The target is a DprA winged helix domain-containing protein from Oceanospirillales.

Target sequence: MPHPILELLSEERAMSGPELLVHFPRIQRPAIERDLEQLIALGRVIHCREQTQGVTISTFRLPEGSRRQRSIFDLC

Starting nanobody, numbered sequentially along its chain: EVQLVESGGGLVQAGGSLRLSCAASGFTISTYSAYWYRQAPGKEREWVAAISSDGVTNYADSVKGRFTISRDNSKNTVYLQMNSLKPEDTAVYYCNVNRLSLWGTSDDYWGQGTQVTVSS

Modelled complex:
């Protein structure tokens, strides 16, 4: 099943959690959070933790198409 | 106090096996994803294996078929079974657990690491 999360994300620009969730109806949002967890574990989505003014914010992007072994957890 | 503590590392000959444990205290890991990373001297930390809160697993290509990640929520512990060990598996192995929250603060905890040394 092609997942809509993968269609929204890009390799170059990380998207915040709230920015991602506004693309889905409220009733779907708990399932989207669960699916995102699975996509991160599978290495299909990179979970970035960015420091902004003393606050750590989670953002999400697609892994690069590199042939290097992919990291499913990067500091973006 | 919140802690993750890795154990089970040591010295082993090539072809041997080790089982690493990552025990959590001060919180319950059942809703967390868990990850193993490793770092050899002079190299960047690399991801090894992942397991989601509901049991979906994934592995780095270099360890597929040799390593198995698992979890036992009743023991609040994550495991890495390492078989057919090679000298290139020599590294400090780190446990990481993460609970994703898109509307709030995500929890992210790391252990101190356990040394694995594989002699030829």
């Amino acid at each position: 099943m092609p997942h809509p999360i993968l269609e929204l994300l890009s390799e170059e620009r990380a998207m915040s959690g709230p920015e991602l969730l506004v693309h889905f109806p409220r009733i779907q949002r708990p399932a989207i959070e669960r699916d995102l967890e699975q996509l991160i574990a599978l290495g299909r989505v990179i979970h970035c933790r960015e420091q902004t003014q003393g606050v750590t914010i989670s953002t999400f992007r697609l892994p690069e198409g590199s042939r290097r072994q992919r990291s499913i957890f990067d500091l973006c | 106090e919140v802690q993750l503590v890795e154990s089970g590392g040591g010295l082993v000959q090539a072809g041997g096996s080790l089982r690493l444990s990552c025990a959590a205290s001060g919180f319950t890991i059942s809703t967390y994803s868990a990850y193993w990373y490793r770092q050899a001297p002079g190299k960047e930390r690399e991801w090894v294996a992942a397991i989601s809160s509901d049991g979906v697993t994934n592995y780095a290509d270099s360890v597929k078929g040799r390593f198995t990640i698992s979890r036992d929520n009743s023991k609040n512990t994550v495991y890495l079974q390492m078989n057919s060990l090679k000298p290139e598996d020599t590294a400090v192995y780190y446990c990481n657990v993460n609970r994703l929250s898109l509307w709030g603060t995500s929890d992210d905890y790391w252990g101190q690491g356990t040394q694995v040394t594989v002699s030829s």

All structures here are computed, and every effect on binding comes from a calculation on the interface rather than from an experiment.

## Step 1: Positions 98 and 102

Q: With the starting nanobody as the reference, what do N98S and L102F in CDR3 do?

A: They are predicted to diminish binding. Binder Leu102 nestles among target Gly17, Leu21, Glu33, Leu36 and Phe60, while binder Asn98 only grazes the target. A rigid phenyl ring may fit that largely hydrophobic pocket poorly, but the variant cannot be placed reliably, and neither mutation is tested alone.

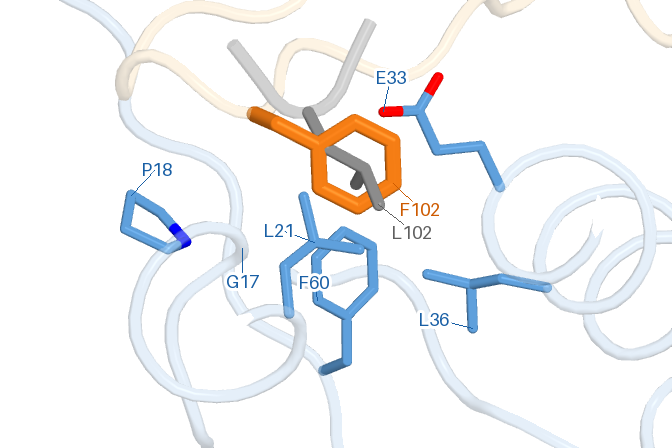
L102F near target Gly17, Leu21, Leu36 and Phe60, with the old side chain gray, the new one orange and target residues blue. These views use one predicted model apiece and draw its polar contacts as dashes; the discussion ignores those that don't recur across predictions.

## Step 2: Position 58

Q: What happens with N58S in CDR2?

A: Binding is predicted to diminish. Binder Asn58 rests against target Leu42 and hydrogen-bonds to its backbone. Serine is shorter and may not reach, though the variant's position on the target is too uncertain to confirm this.

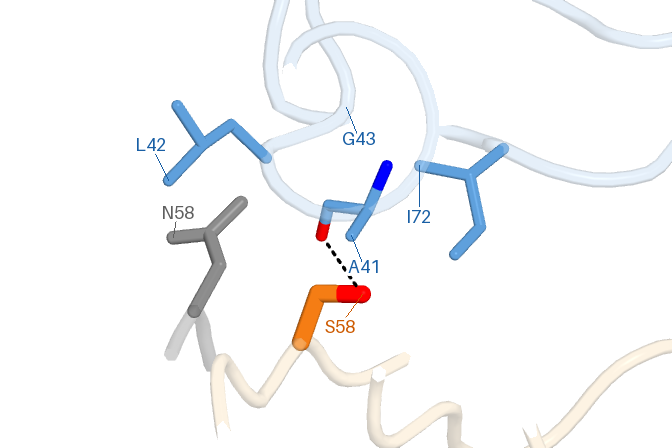
N58S beside target Ala41, Leu42 and Gly43.

## Step 3: Positions 52, 98 and 108

Q: How does the combination of S52T, N98R and D108S fare?

A: It is predicted to boost binding and becomes the reference. In CDR2, Thr52 has an extra methyl group and touches target Gln38 as well as Glu37. In CDR3, Arg98 only brushes target His47 and Leu75, and Ser108 stays against target Arg49 without the salt bridge that aspartate made.

Binder Ser33 also loses its hydrogen bond to target Glu37, and binder Trp47 and Val56 lose contact with target Ile72 and Leu42, respectively. Given these losses, the contacts do not readily explain the gain.

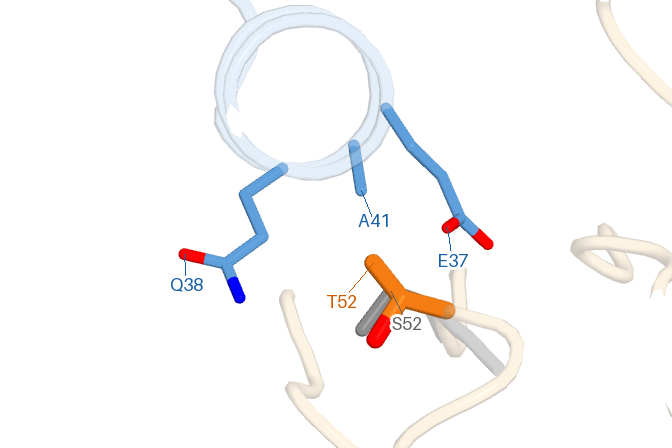
S52T beside target Glu37, Gln38 and Ala41.

## Step 4: Positions 101 and 105

Q: What follows from S101T and T105R in CDR3?

A: The pair is predicted to diminish binding. Binder Ser101 only skims target Glu33, and binder Thr105 skims target Val55 and Thr56, so little direct contact is at stake. Larger side chains might disturb the loop, but no dependable model of the complex emerges.

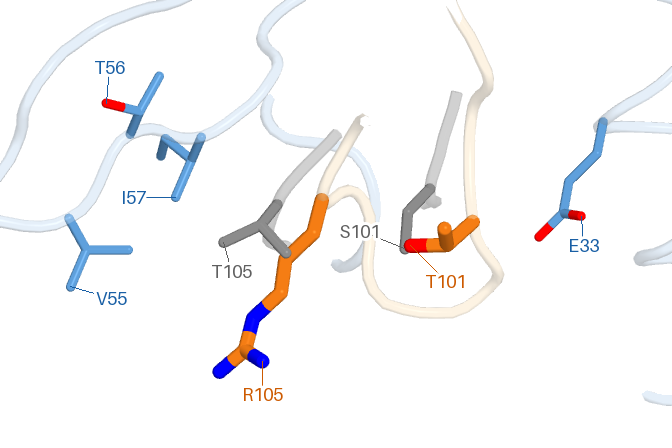
S101T and T105R with target Glu33, Val55, Thr56 and Ile57.

## Step 5: Positions 99 and 101

Q: What is the effect of R99N with S101A, also in CDR3?

A: A boost in binding is predicted, and both mutations join the reference. Binder Arg99 has no lasting contact and Ser101 very little; Asn99 and Ala101 merely graze target His47 and Ser58, respectively.

The larger changes lie elsewhere. Binder Ser106 now leans on target Arg49 and hydrogen-bonds to it, and binder Ser33 regains its hydrogen bond to target Glu37. Meanwhile, binder Leu100 leaves target His47 and binder Trp103 leaves target Arg29. The benefit may be indirect, through how the loop settles.

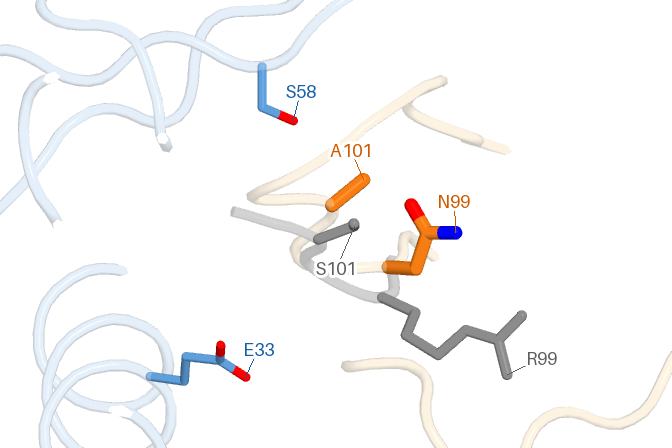
R99N and S101A with target Glu33 and Ser58.

## Step 6: Positions 58 and 107

Q: How do N58Y in CDR2 and D107G in CDR3 affect the design?

A: They are predicted to diminish binding sharply. In the current reference, binder Asn58 hydrogen-bonds to the backbone of target Ala41 and touches Leu42, while binder Asp107 hardly meets target Arg49. Tyrosine may be too large to keep that bond, and glycine may loosen CDR3. With no trustworthy placement for the variant, both ideas remain conjecture.

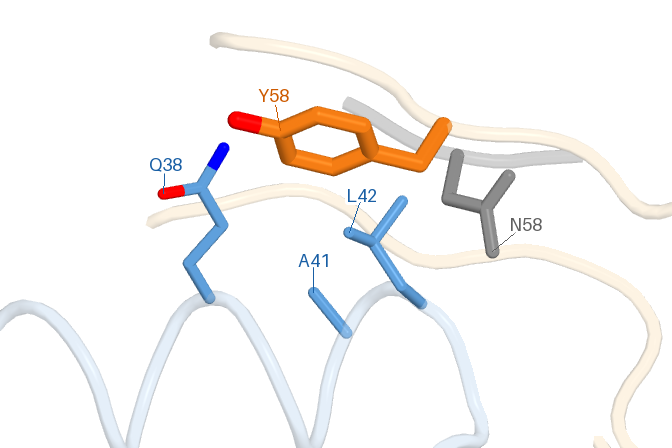
N58Y near target Gln38, Ala41 and Leu42.

## Step 7: Positions 58, 98 and 101

Q: What if N58Y comes with R98K and A101M instead?

A: Predicted binding again diminishes greatly, and the arrangement of the complex is unresolved. Binder Arg98 now lies against target His47 and hydrogen-bonds to the backbone of Ile72; lysine keeps the charge but has less reach and fewer hydrogen-bond donors. Methionine adds bulk where binder Ala101 just brushes target Ser58. Tyr58 is common to this step and the previous one, which makes it a suspect without isolating it.

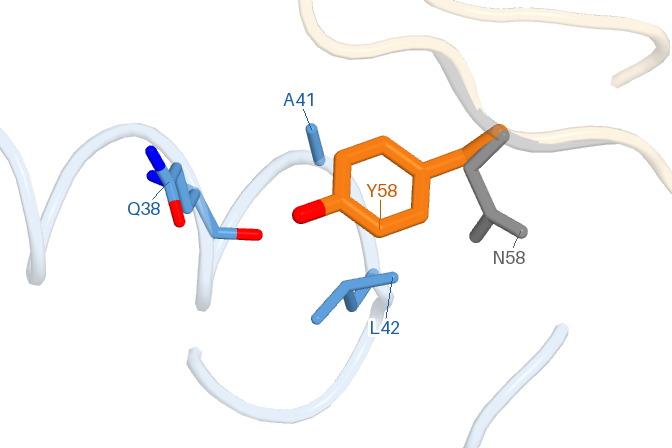
N58Y near target Gln38, Ala41 and Leu42, with the variant laid onto the earlier design's pose.

## Step 8: Positions 56, 58 and 99

Q: What comes of V56R and N58T in CDR2, together with N99R in CDR3?

A: These mutations are predicted to diminish binding. Binder Arg56 keeps valine's contact with target Gln38 and adds a salt bridge to Glu37 and a hydrogen bond to the Arg34 backbone. Binder Thr58 preserves the bond to the target Ala41 backbone, and Arg99 only skims target His47.

Binder Leu100 gains contact with target Ile40 and His47, while binder Thr52 loses target Gln38. The contacts look richer overall and do not account for the result.

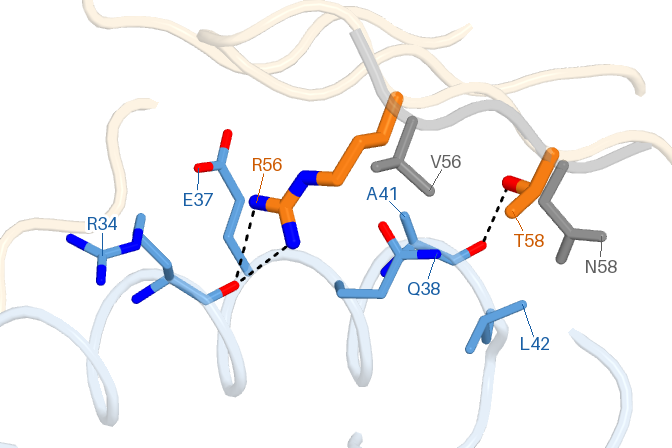
V56R and N58T with target Arg34, Glu37, Gln38, Ala41 and Leu42.

## Step 9: Positions 50 and 104

Q: How does the nanobody respond to A50R in CDR2 and G104R in CDR3?

A: Its binding is predicted to diminish steeply. Binder Ala50 sits against target Ala41, one methyl side chain facing another, and binder Gly104 passes lightly by target Thr56 and Ile57. Arginine could crowd the first site or restrict the loop at the second, but the variant finds no convincing position on the target.

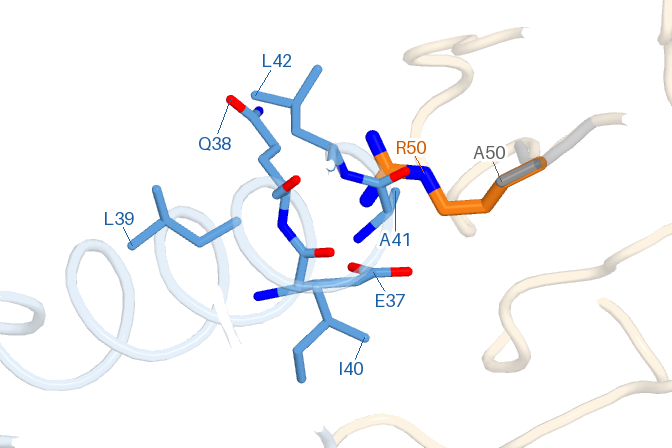
A50R near target Glu37, Ile40, Ala41 and Leu42, with the variant laid onto the earlier design's pose.

## Step 10: Position 56

Q: What does V56Y in CDR2 do on its own?

A: It is predicted to boost binding, so the reference now carries Tyr56. Binder Val56 touches only target Gln38, whereas tyrosine spans Gln38 and Leu42. Its broad ring probably covers more of this helix, including the hydrophobic leucine. Binder Asn58 gives up its own contact with Leu42, and binder Arg98 comes to rest against target Leu75.

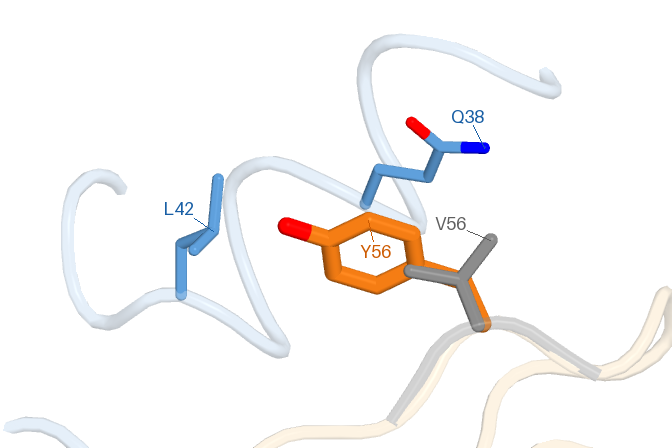
V56Y beside target Gln38 and Leu42.

## Step 11: Positions 102 and 104

Q: What is the result of L102M with G104L in CDR3?

A: The pair is predicted to diminish binding substantially. Binder Met102 keeps leucine's contacts with target Gly17, Leu21, Glu33 and Phe60 and adds Leu36. Binder Leu104 only grazes target Thr56, which binder Thr105 now touches more firmly. The contacts offer no clear cause; methionine's flexibility or the loss of glycine's backbone freedom could be costly.

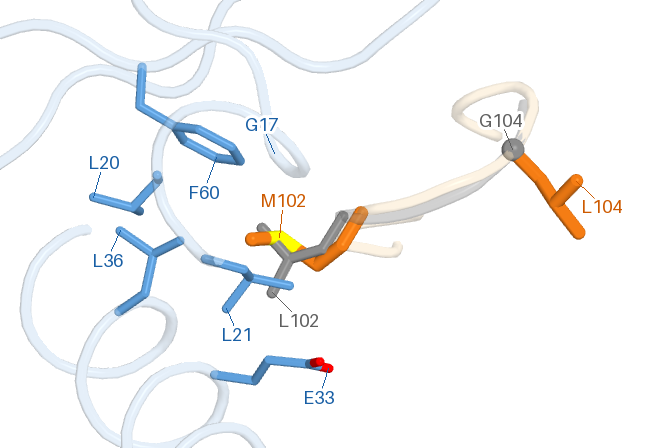
L102M and G104L with target Gly17, Leu21, Glu33, Leu36 and Phe60.

## Step 12: Positions 101 and 105

Q: Where do A101S and T105I in CDR3 lead?

A: To greatly diminished predicted binding. Binder Ser101 has no persistent contact, whereas alanine brushes target Ser58. Binder Ile105 settles against target Val55, where threonine only skims Thr56. Binder Leu100 trades target Glu33 for His47, and binder Leu102 gains target Leu36. These shifts suggest a reseated loop, but do not explain so large a loss.

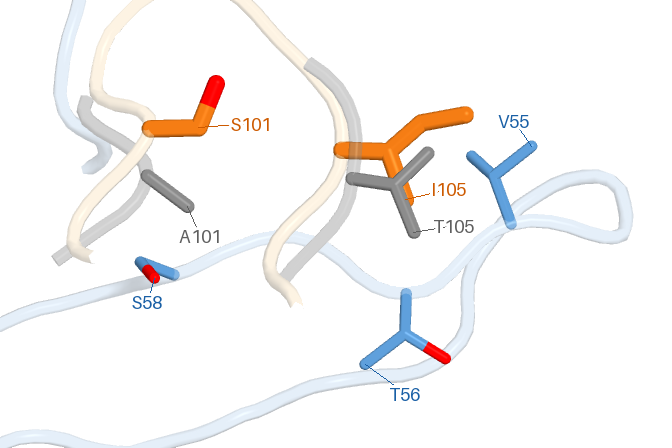
A101S and T105I with target Val55, Thr56 and Ser58.

## Step 13: Position 56

Q: What happens when Y56H puts a different ring in CDR2?

A: Binding is predicted to diminish markedly. Binder His56 keeps target Gln38 but loses Leu42. Binder Asn58 picks up that leucine and binder Arg98 gains target His47, evidently without compensating. The smaller, more polar ring probably covers this patch less well than tyrosine.

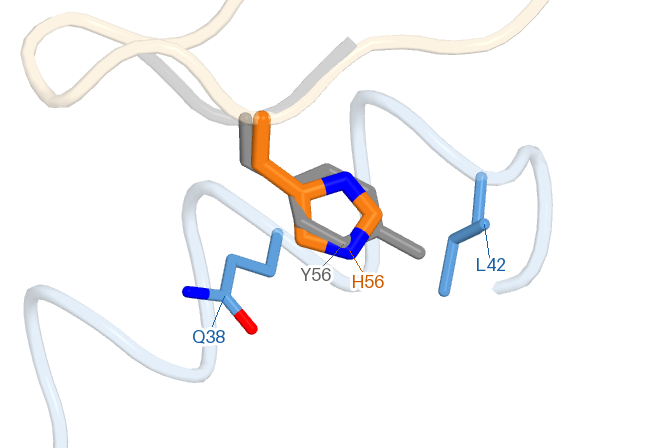
Y56H beside target Gln38 and Leu42.

## Step 14: Positions 35, 56 and 107

Q: How do Y35W, Y56Q and D107Q, one in each CDR, fare together?

A: They are predicted to diminish binding. Binder Trp35 presses against target Ile40, Ala41 and Phe73, which tyrosine only grazes, and binder Gln107 stays as marginal to target Arg49 as aspartate. Like histidine, binder Gln56 keeps target Gln38 and cedes Leu42 to binder Asn58. That loss may outweigh any benefit from tryptophan, which is not tested alone.

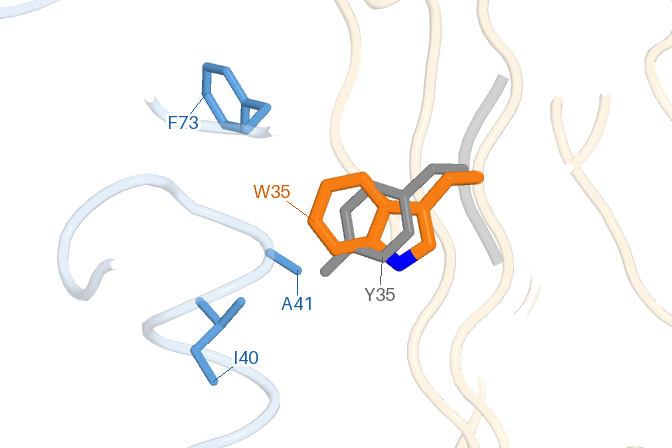
Y35W near target Ile40, Ala41 and Phe73.

## Step 15: Positions 58, 99 and 107

Q: What about N58T in CDR2 with N99L and D107S in CDR3?

A: The prediction is diminished binding. Binder Thr58 keeps the bond to the target Ala41 backbone and adds contact with Ala41 and Leu42, while Leu99 and Ser107 remain peripheral. However, binder Trp47 loses target Phe73, and binder Leu100 loses both target Glu33 and its backbone hydrogen bond to target Ser58. These more distant losses may outweigh the local gain.

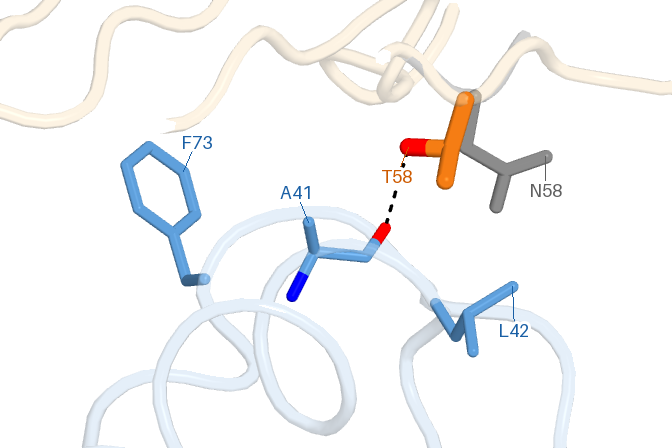
N58T near target Ala41, Leu42 and Phe73.

## Step 16: Positions 52 and 58

Q: What do T52N and N58W do in CDR2?

A: They are predicted to diminish binding severely. Binder Asn52 exchanges threonine's close fit against target Glu37 and Gln38 for a hydrogen bond to Glu37. Binder Trp58 lies against target Gln38 and lacks the bond to the Ala41 backbone.

Framework residues Tyr37 and Trp47 lose their hold on target Phe73, and binder Ser53 loses its backbone bond to target Glu37. New contacts, such as binder Tyr56 with target Arg34, suggest that the nanobody has shifted, perhaps to accommodate the indole ring.

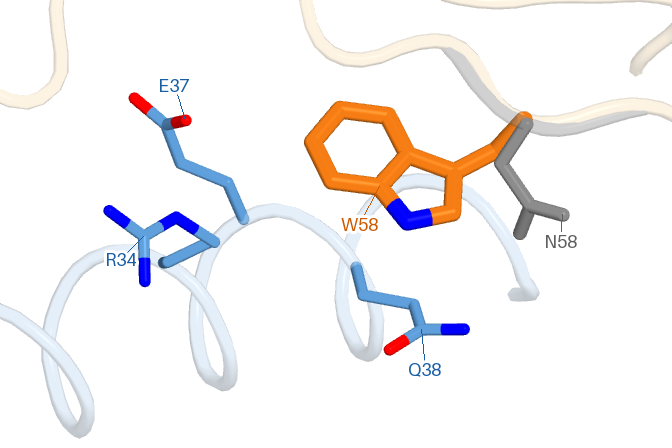
N58W near target Arg34, Glu37 and Gln38, with the old binder laid onto the new pose.

## Step 17: Position 98

Q: What is the effect of R98W alone in CDR3?

A: It is predicted to diminish binding heavily. In this reference, binder Arg98 hydrogen-bonds to the backbone of target Phe73 and lies along Leu75. A rigid indole probably cannot reproduce that long, flexible polar reach, although the variant's binding geometry remains uncertain.

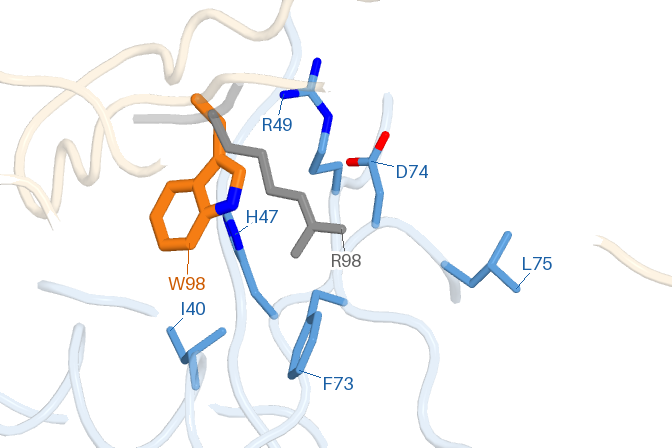
R98W among target Ile40, His47, Arg49, Phe73, Asp74 and Leu75.

## Step 18: Positions 33 and 52

Q: How do S33N in CDR1 and T52R in CDR2 turn out?

A: Predicted binding diminishes by a wide margin. Binder Ser33 and Thr52 both sit against target Glu37, with Thr52 also touching Gln38. Arginine could in principle pair with the glutamate, but two larger side chains may overcrowd the spot. No reliable structure of the complex is obtained to check this.

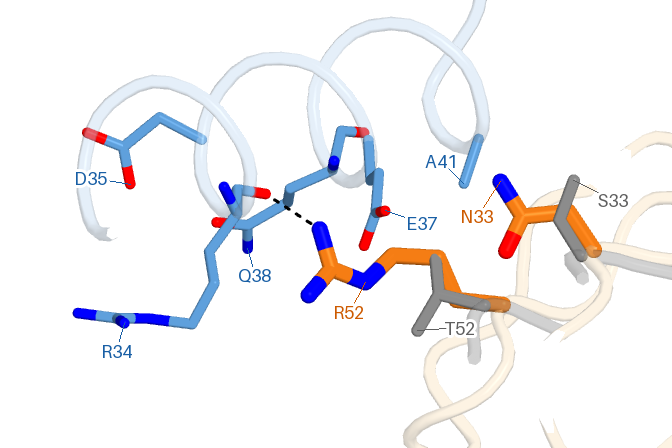
S33N and T52R near target Arg34, Glu37, Gln38 and Ala41.

## What this target wants

The best design is the reference from step 10, carrying S52T, V56Y, N98R, R99N, S101A and D108S. Its interface is modelled with confidence, and it is predicted to bind far better than the starting nanobody.

Final sequence: EVQLVESGGGLVQAGGSLRLSCAASGFTISTYSAYWYRQAPGKEREWVAAITSDGYTNYADSVKGRFTISRDNSKNTVYLQMNSLKPEDTAVYYCNVRNLALWGTSDSYWGQGTQVTVSS

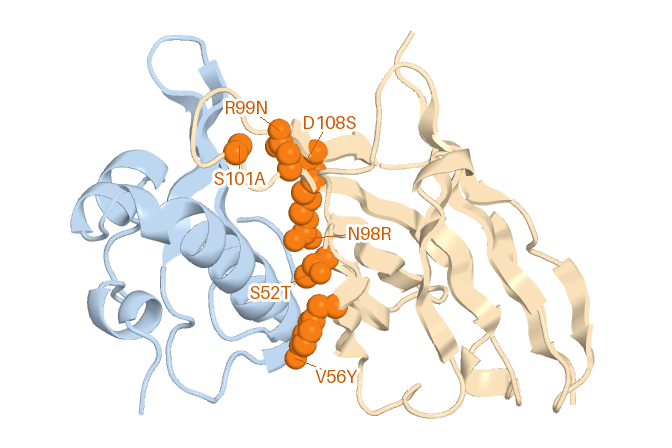
The whole final complex, with the target pale blue, the binder pale orange and side chains that differ from the start as orange spheres.

Along the target helix from Glu37 to Leu42, the predictions favor compact residues at binder positions 33, 50 and 52, with Ser53 hydrogen-bonding to target Glu37. Single mutations support tyrosine at binder position 56, spanning target Gln38 and Leu42, and asparagine at 58, bonding to the target backbone.

At the target's C-terminal end, they favor binder Arg98, which joins framework Tyr37 in bonding to the backbone of target Phe73. Framework Trp47 rests on that phenylalanine, and framework Arg45 forms a salt bridge with target Asp74.

In CDR3, the favored design sets hydrophobic Leu100, Leu102 and Trp103 against the patch formed by target Pro18, Leu21, Leu36 and Phe60. Binder Ser106 hydrogen-bonds to target Arg49, Thr56 and Ser58, and small Ala101 and Gly104 may help the loop fit.

The predictions disfavor smaller polar replacements for binder Tyr56, serine at 58 and tryptophan at 98. They also lean against added bulk at binder positions 33, 50, 52, 58, 101, 104 and 105, and against replacing Leu102, though that evidence comes from combined mutations. An extra contact or salt bridge does not by itself ensure better predicted binding.